Substitutions in an antibody Fv modelled against UPF0102 protein EON61_06340

The starting design is an antibody Fv set against UPF0102 protein EON61_06340 from Alphaproteobacteria, possibly a single domain of it. All structures and outcomes here come from a prediction model, and none is a laboratory measurement.

Target: MRRLRERKGRRAENAAALWLQMKGYRILDRRARTPACEIDLIATKKNMLAFVEVKMRSRHETALESVTPGLRRRIEQAARIWTTSRHKLQNHNWRFDIVLMSPGRLPRHMPDAWRAEN

Starting design: VH: DVQLQQSGAELVRPGASVKLSCKASGYSFTSIPIHWVKQTPVHGLEWIGAIFPKYGLSAYSQKFKGKATKTADKSSSTAYMELRSLTSEDSAVYYCTIVTPDIYGLNYWGQGTLVTVSS VL: DIVMTQSPKSMSMSVGERVTLSCKASENAYNELSWYQQKPEQSPKLLIYGASSRATGVPDRFTGSGSATDFTLTLSSVQAEDLADYYCGQGAQPPITFGAGTKLELK

The two are predicted to dock like this:
């Protein structure tokens, strides 16, 4: 079960990355491990730095609800950790995105899905 | 300079297939997805899909699944699109086009290939 | 699919007039909207991306604005070489979809 779920998660993340690249994003990291959590995708577009959570859902309108406040805080912490050692990215504007994957359908990208808390 | 050079016009019969080509130059062919767009007077511009040459992976608009097949030849920096079971509704100009990093629009276009399906 | 609705369908103008073209999306397209110019027998040419950023070599008389569902292309002073078809296209959600276009003609 864990290996099958991990394979499905990797396929979903690869499909999300492909769609972002088709839109002109550059992928900087995938499954980026930090002490706070693992970030599914990190992408850039101009001076914007997107930290992307990839979710498998059957209904689009529930995407933001599927990323709990606790998970959001961990992703925000992970973004700080990941960015600290990358001096060229220090002046980039941060964005937290969701990509919603549904079986048999093209991905839906929700840029700026939430904003970091103070 | 980025260029997308497309194959010449095609006059084909209903039921046949046609394979269109798009030769890329002036950038790293494998690093940027190639999009295909159909244009007709009736429907205007319609996105068919894209292929990422590095992985050979394709995405298609639902309307064009089963009609169009996209491939890429890395060694010749050429993308292909085959249209099958042609009907008069497939008569159109077909463009290849790319979205380069940091620009969110289709900023380089081939010259287009006219496909005419006639009985 | 996101439906893109353009208005007007066509417009006759004199050189020097200010022109405003409208593009509306059926769903939130964020700022993932581009404007294209197409002259007869030519491929589309990117004018505006990201709703408001001009592509290289595009004169500053072309201004893109708007977000979410309502977008506008403004020509501050139409020139003879601006007579063409204008399309909007969204890249926010696949499939990429385009408006039906606005034809800009000389009076």

Numbering is sequential along each chain. VH CDR-H1 and CDR-H2 sit on the target helix carrying L18, Q21 and M22, with VH H35 hydrogen bonding to the M22 backbone. CDR-H3 lies against target K45 and K46. VL covers target W19 and K23 and the stretch from L106 to P111. Each mutant is made from, and compared with, the best design so far, called the reference.

Mutant 1. The substitution is P to Q at VH position 101, in CDR-H3, where the proline only grazes target G24. With it, the predicted verdict for binding is no change, and the reference stays. The longer glutamine reaches target R26, apparently to little benefit.

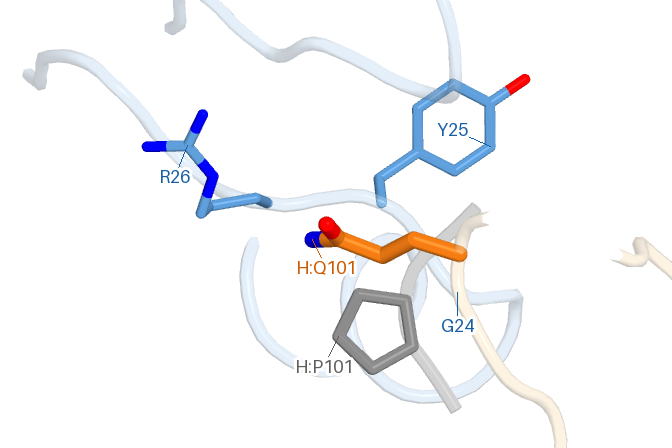
P to Q at VH 101 near target G24, Y25 and R26, with the old side chain gray, the new one orange and target residues blue. In every panel, a dashed line is a polar contact in that particular model; some don't hold up in repeat predictions, and the text doesn't count them.

Mutant 2. VH takes P to F at position 33 in CDR-H1 and A to G at position 50 in CDR-H2. Both old residues rest on target M22. Predicted affinity increases, and this becomes the reference. F33 spans target L18 and M22, while G50 makes no lasting contact. VH W47 now meets M22, and VH V99 meets target K23 and G24. Removing a methyl group may let the helix settle closer, though neither substitution is isolated.

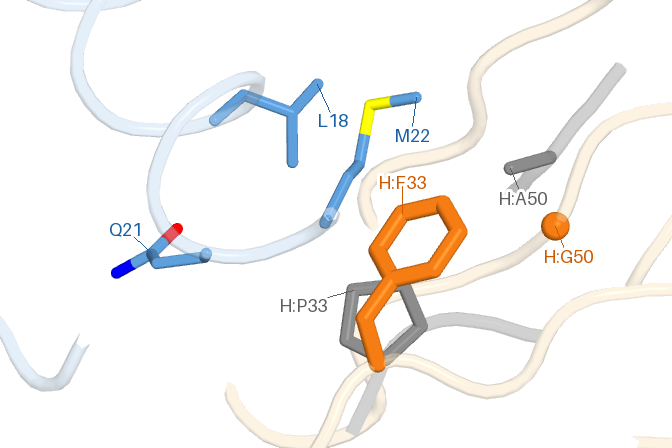
P to F at VH 33 and A to G at VH 50, with target L18, Q21 and M22.

Mutant 3. F to T at VH position 33 replaces the ring lying on target L18 and M22. For this variant, binding probably improves, and it is the new reference. T33 touches target Q21 and M22, and VL I96 gains target W19, although VH V99 and P101 lose their contacts around target K23, G24 and K46. A compact side chain may seat the helix better than a bulky ring.

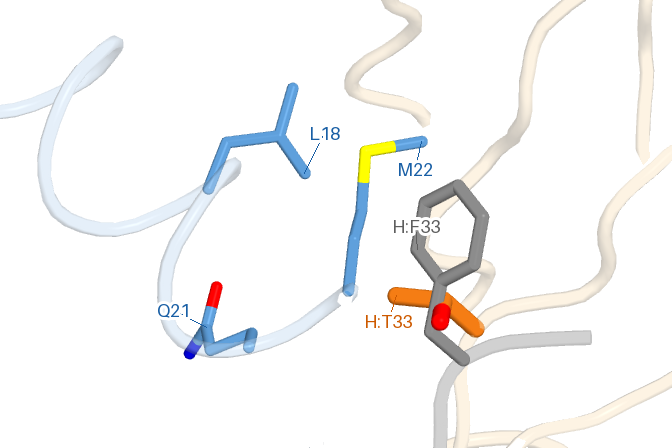
F to T at VH 33, with target L18, Q21 and M22.

Mutant 4. Y to T at VH position 104 in CDR-H3 is paired with Y to L at VL position 30 in CDR-L1. The tyrosines lie against target K45 and P111, respectively. The predicted verdict is severe impairment, so the reference stands. The model finds no reliable placement for the Fv. Aromatic faces suit lysine chains and proline rings, so either loss could be responsible.

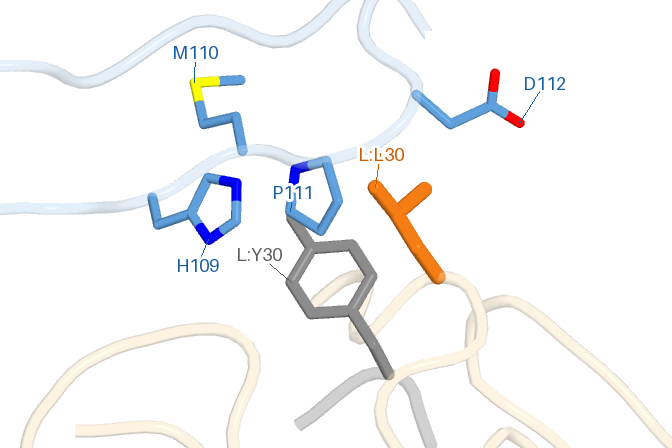
Y to L at VL 30, with target H109, M110, P111 and D112.

Mutant 5. In CDR-L3, VL takes Q to G at position 93 and P to E at position 94. Q93 leans on target R108 and hydrogen bonds to the H109 backbone, while P94 nestles against target W19, L106 and P107. Predicted affinity decreases sharply, and both are dropped. The Fv adopts another pose, with G93 making no stable contact and E94 just brushing target R105. A more flexible loop and a charge facing a nonpolar patch are both plausible causes.

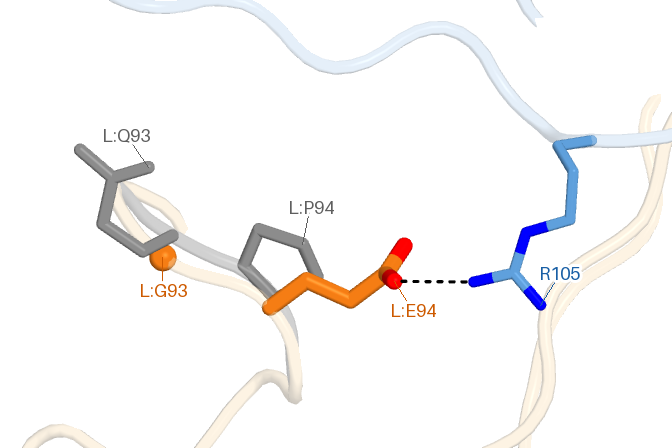
Q to G at VL 93 and P to E at VL 94 near target R105, with the old binder overlaid on the new pose.

Mutant 6. VH takes F to V at position 52 in CDR-H2 and P to Q at position 101. F52 contacts target Q21, and P101 skims target G24. Binding probably improves, and the reference now carries both. V52 keeps Q21, which VH Y55 gains and VH T33 gives up. Q101 forms a backbone-to-backbone hydrogen bond with target K46, VH I103 bonds through its backbone to target K45, and VH V99 regains target K23. Less bulk at 52 may allow closer seating. Q101 alone was neutral, but in a different background, so the credit remains uncertain.

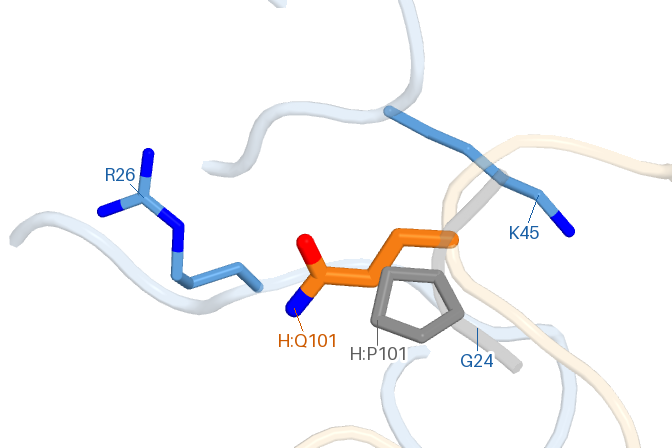
P to Q at VH 101, with target G24, R26 and K45.

Mutant 7. G to A at VH position 50 comes with Y to F at VL position 30. The glycine barely reaches target M22, and the tyrosine rests on target P111. The predicted verdict is impairment, and neither is kept. A50 presses on M22, F30 shifts to target R108, H109 and M110, and VL A92 and Q93 lose their hydrogen bonds to target K23 and H109. The added methyl may crowd the helix, though the shifted ring cannot be excluded.

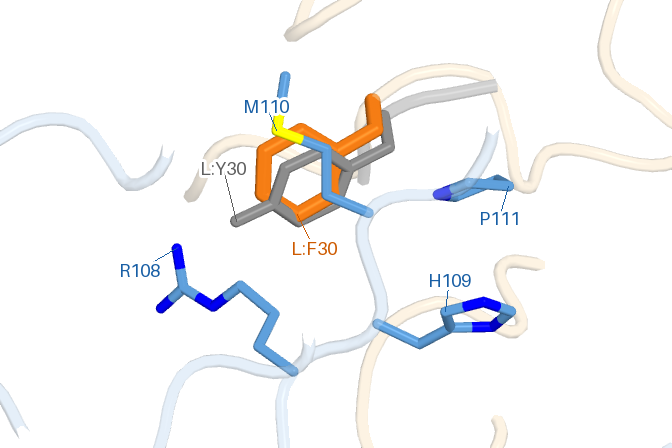
Y to F at VL 30, with target R108 through P111 and the old binder overlaid on the new pose.

Mutant 8. I to A at VH position 103 accompanies E to D at VL position 27 in CDR-L1. I103 bonds through its backbone to target K45, and E27 forms a salt bridge with target R108. Predicted affinity is maintained, and the reference is unchanged. Both interactions survive, as one needs only backbone and the other a carboxylate. The VL A92 and Q93 hydrogen bonds disappear again, here without evident cost.

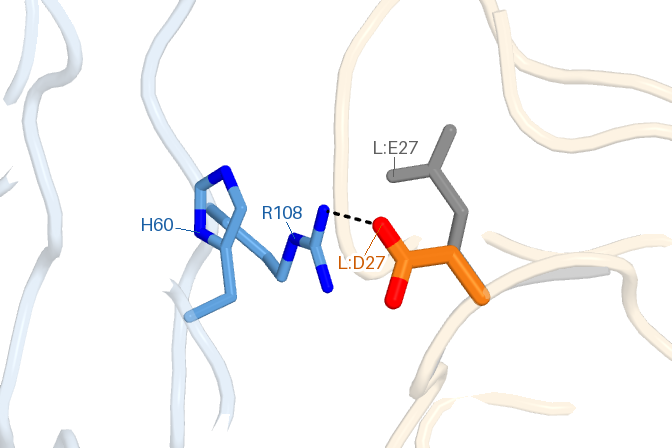
E to D at VL 27, with target H60 and R108 and the old binder overlaid on the new pose.

Mutant 9. The substitutions are Y to D at VH position 104, which lies along target K45 and K46, and Y to I at VL position 30, which covers target P111. Binding probably deteriorates greatly, and both are discarded. D104 forms a salt bridge with K45, and I30 still touches P111. As in mutant 4, both rings go together, suggesting that at least one supplies a broad surface that these smaller replacements cannot match.

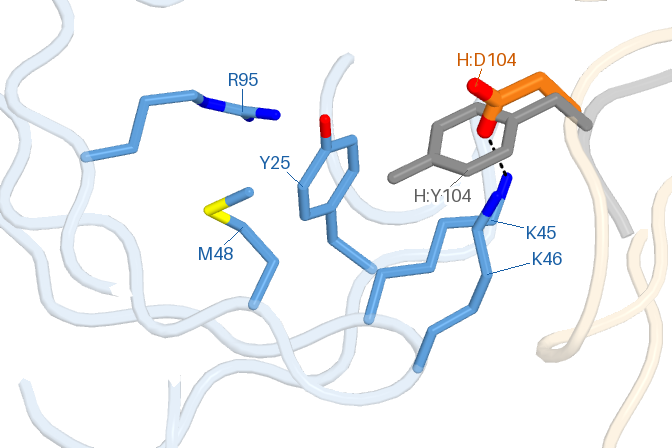
Y to D at VH 104, with target Y25, K45, K46, M48 and R95.

Mutant 10. VL takes E to Y at position 32 in CDR-L1 and Q to N at position 93. In the reference, E32 forms a salt bridge with target K23, and Q93 lies on target R108 and H109, bonding to the latter's backbone. The predicted verdict is severe impairment, and the reference holds. No dependable pose emerges. Lost charge, added bulk and a shorter amide could each contribute.

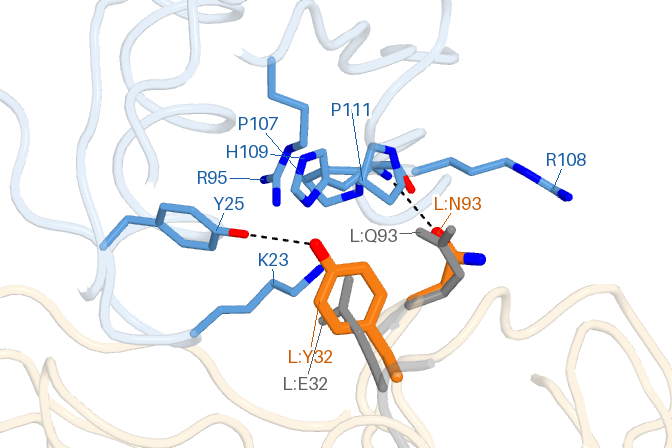
E to Y at VL 32 and Q to N at VL 93, with target residues including K23, R108 and H109.

Mutant 11. T to A at VH position 33 trims a side chain resting on target M22. Predicted affinity is maintained, and T33 stays. Alanine still reaches M22, so the threonine hydroxyl seems dispensable.

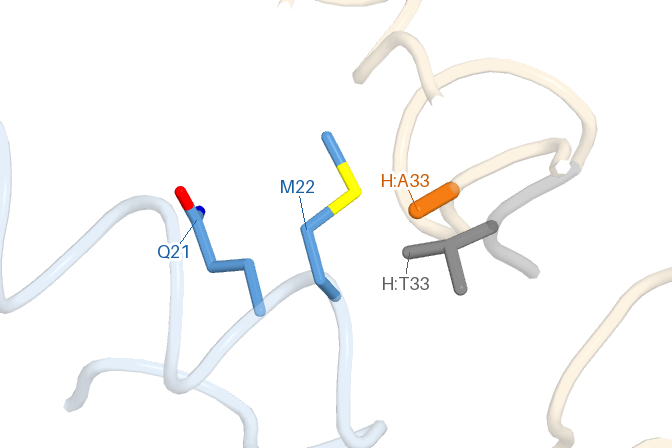
T to A at VH 33, with target Q21 and M22.

Mutant 12. Y to N at VL position 49 alters a framework residue that by now only brushes target K46. Binding probably persists unchanged, and the reference keeps Y49. Asparagine makes no consistent contact, which suggests this position has become peripheral.

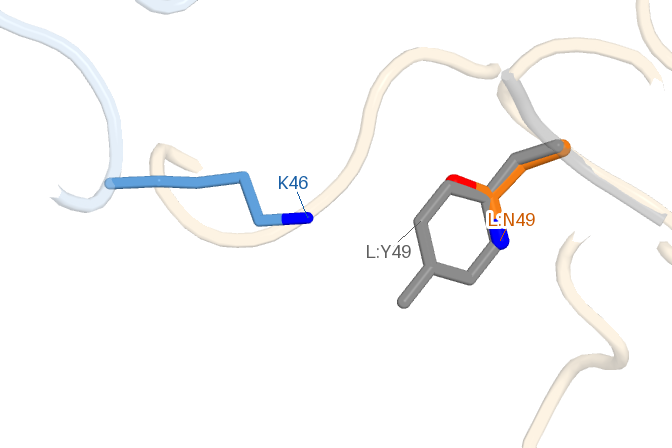
Y to N at VL 49, with target K46.

Mutant 13. VH takes T to S at position 100, which lightly touches target G24 and K45, and Q to H at position 101, whose backbone bonds to target K46. The predicted verdict is no change, and neither is adopted. S100 remains marginal. H101 keeps the K46 bond, adds a backbone bond to G24 and touches target R26. These side chains seem to matter less than the loop's backbone.

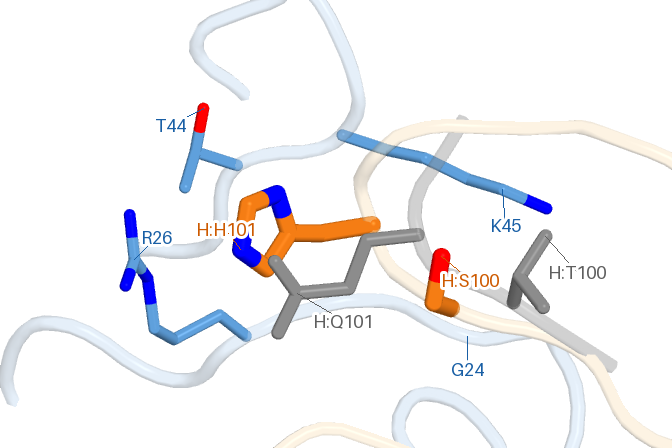
T to S at VH 100 and Q to H at VH 101, with target G24, R26, T44 and K45.

Mutant 14. E to Q at VL position 32 neutralizes the salt-bridge partner of target K23. Predicted affinity decreases, so E32 remains. Q32 holds no stable contact, VL Y30 leaves target P111, and the VL A92 and Q93 hydrogen bonds lapse. Since glutamine is nearly the same size, the charge is probably what counts.

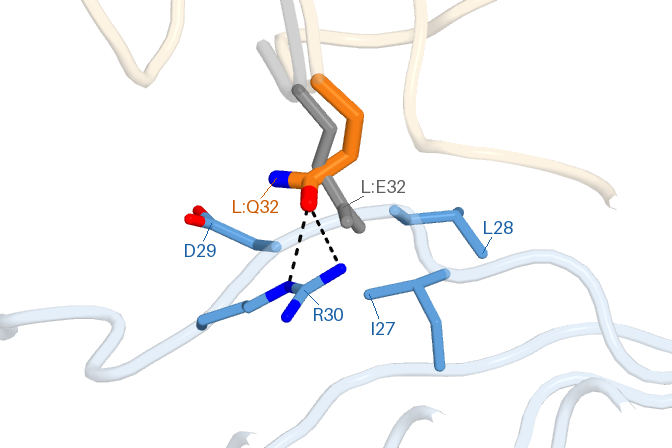
E to Q at VL 32, with target I27 through R30 and the old binder overlaid on the new pose.

Mutant 15. T to V at VH position 33, on target M22, is combined with Y to F at VL position 30, on target P111. Binding probably persists unchanged, and the reference stays. V33 keeps M22, while F30 again moves to target R108, H109 and M110, and the same CDR-L3 hydrogen bonds are lost. Tolerance of F30 here points to A50 as the likelier problem in mutant 7.

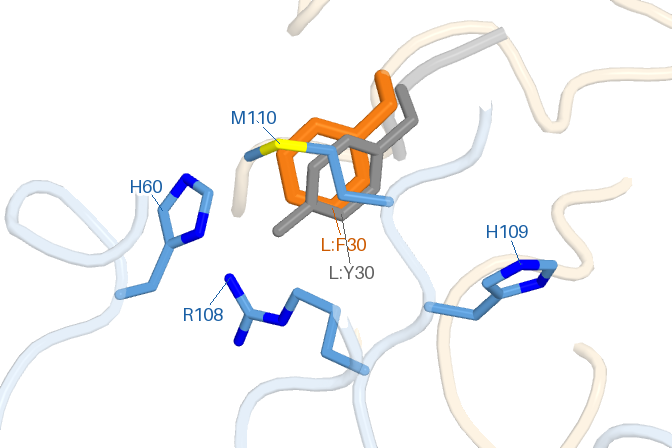
Y to F at VL 30, with target H60, R108, H109 and M110 and the old binder overlaid on the new pose.

Mutant 16. V to A at VH position 52 shortens the side chain against target Q21. The predicted verdict is impairment, and V52 is retained. A52 loses Q21 and only grazes target M22, while VL contacts rearrange around target R108 and H109. Valine may be large enough to fill this space without the crowding of phenylalanine.

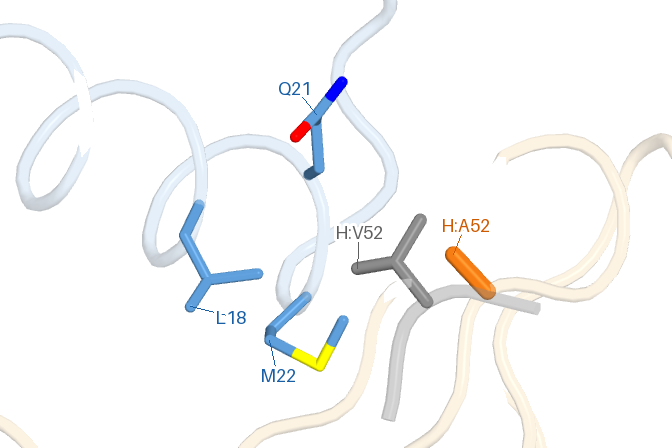
V to A at VH 52, with target L18, Q21 and M22.

The best design is mutant 6, with a confidently modelled interface and far better predicted binding than the start. It carries VH T33, G50, V52 and Q101, with VL unchanged.

Final design: VH: DVQLQQSGAELVRPGASVKLSCKASGYSFTSITIHWVKQTPVHGLEWIGGIVPKYGLSAYSQKFKGKATKTADKSSSTAYMELRSLTSEDSAVYYCTIVTQDIYGLNYWGQGTLVTVSS VL: DIVMTQSPKSMSMSVGERVTLSCKASENAYNELSWYQQKPEQSPKLLIYGASSRATGVPDRFTGSGSATDFTLTLSSVQAEDLADYYCGQGAQPPITFGAGTKLELK

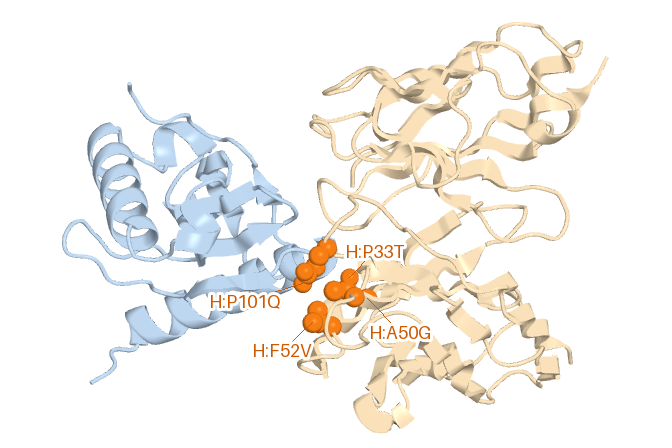
The final complex, with the target pale blue, the binder pale orange and side chains that differ from the start as orange spheres.

Against the target helix at Q21 and M22, the predictions favor compact VH side chains: T, A or V at 33, probably G at 50, and V at 52, where A appears too small. VH H35 holds the M22 backbone, though it is never varied. Along target K45 and K46, CDR-H3 bonds through its backbone and tolerates different side chains at 100, 101 and 103.

In VL, the predictions favor an acid at 32 for target K23, and accept E or D at 27 for target R108. They support keeping Q93 against target R108 and H109, P94 on the W19, L106 and P107 patch, and aromatic rings at VL 30 and VH 104, although the evidence for these comes only from paired substitutions. They argue against removing both rings, stripping the tip of CDR-L3, neutralizing VL E32 or crowding target M22.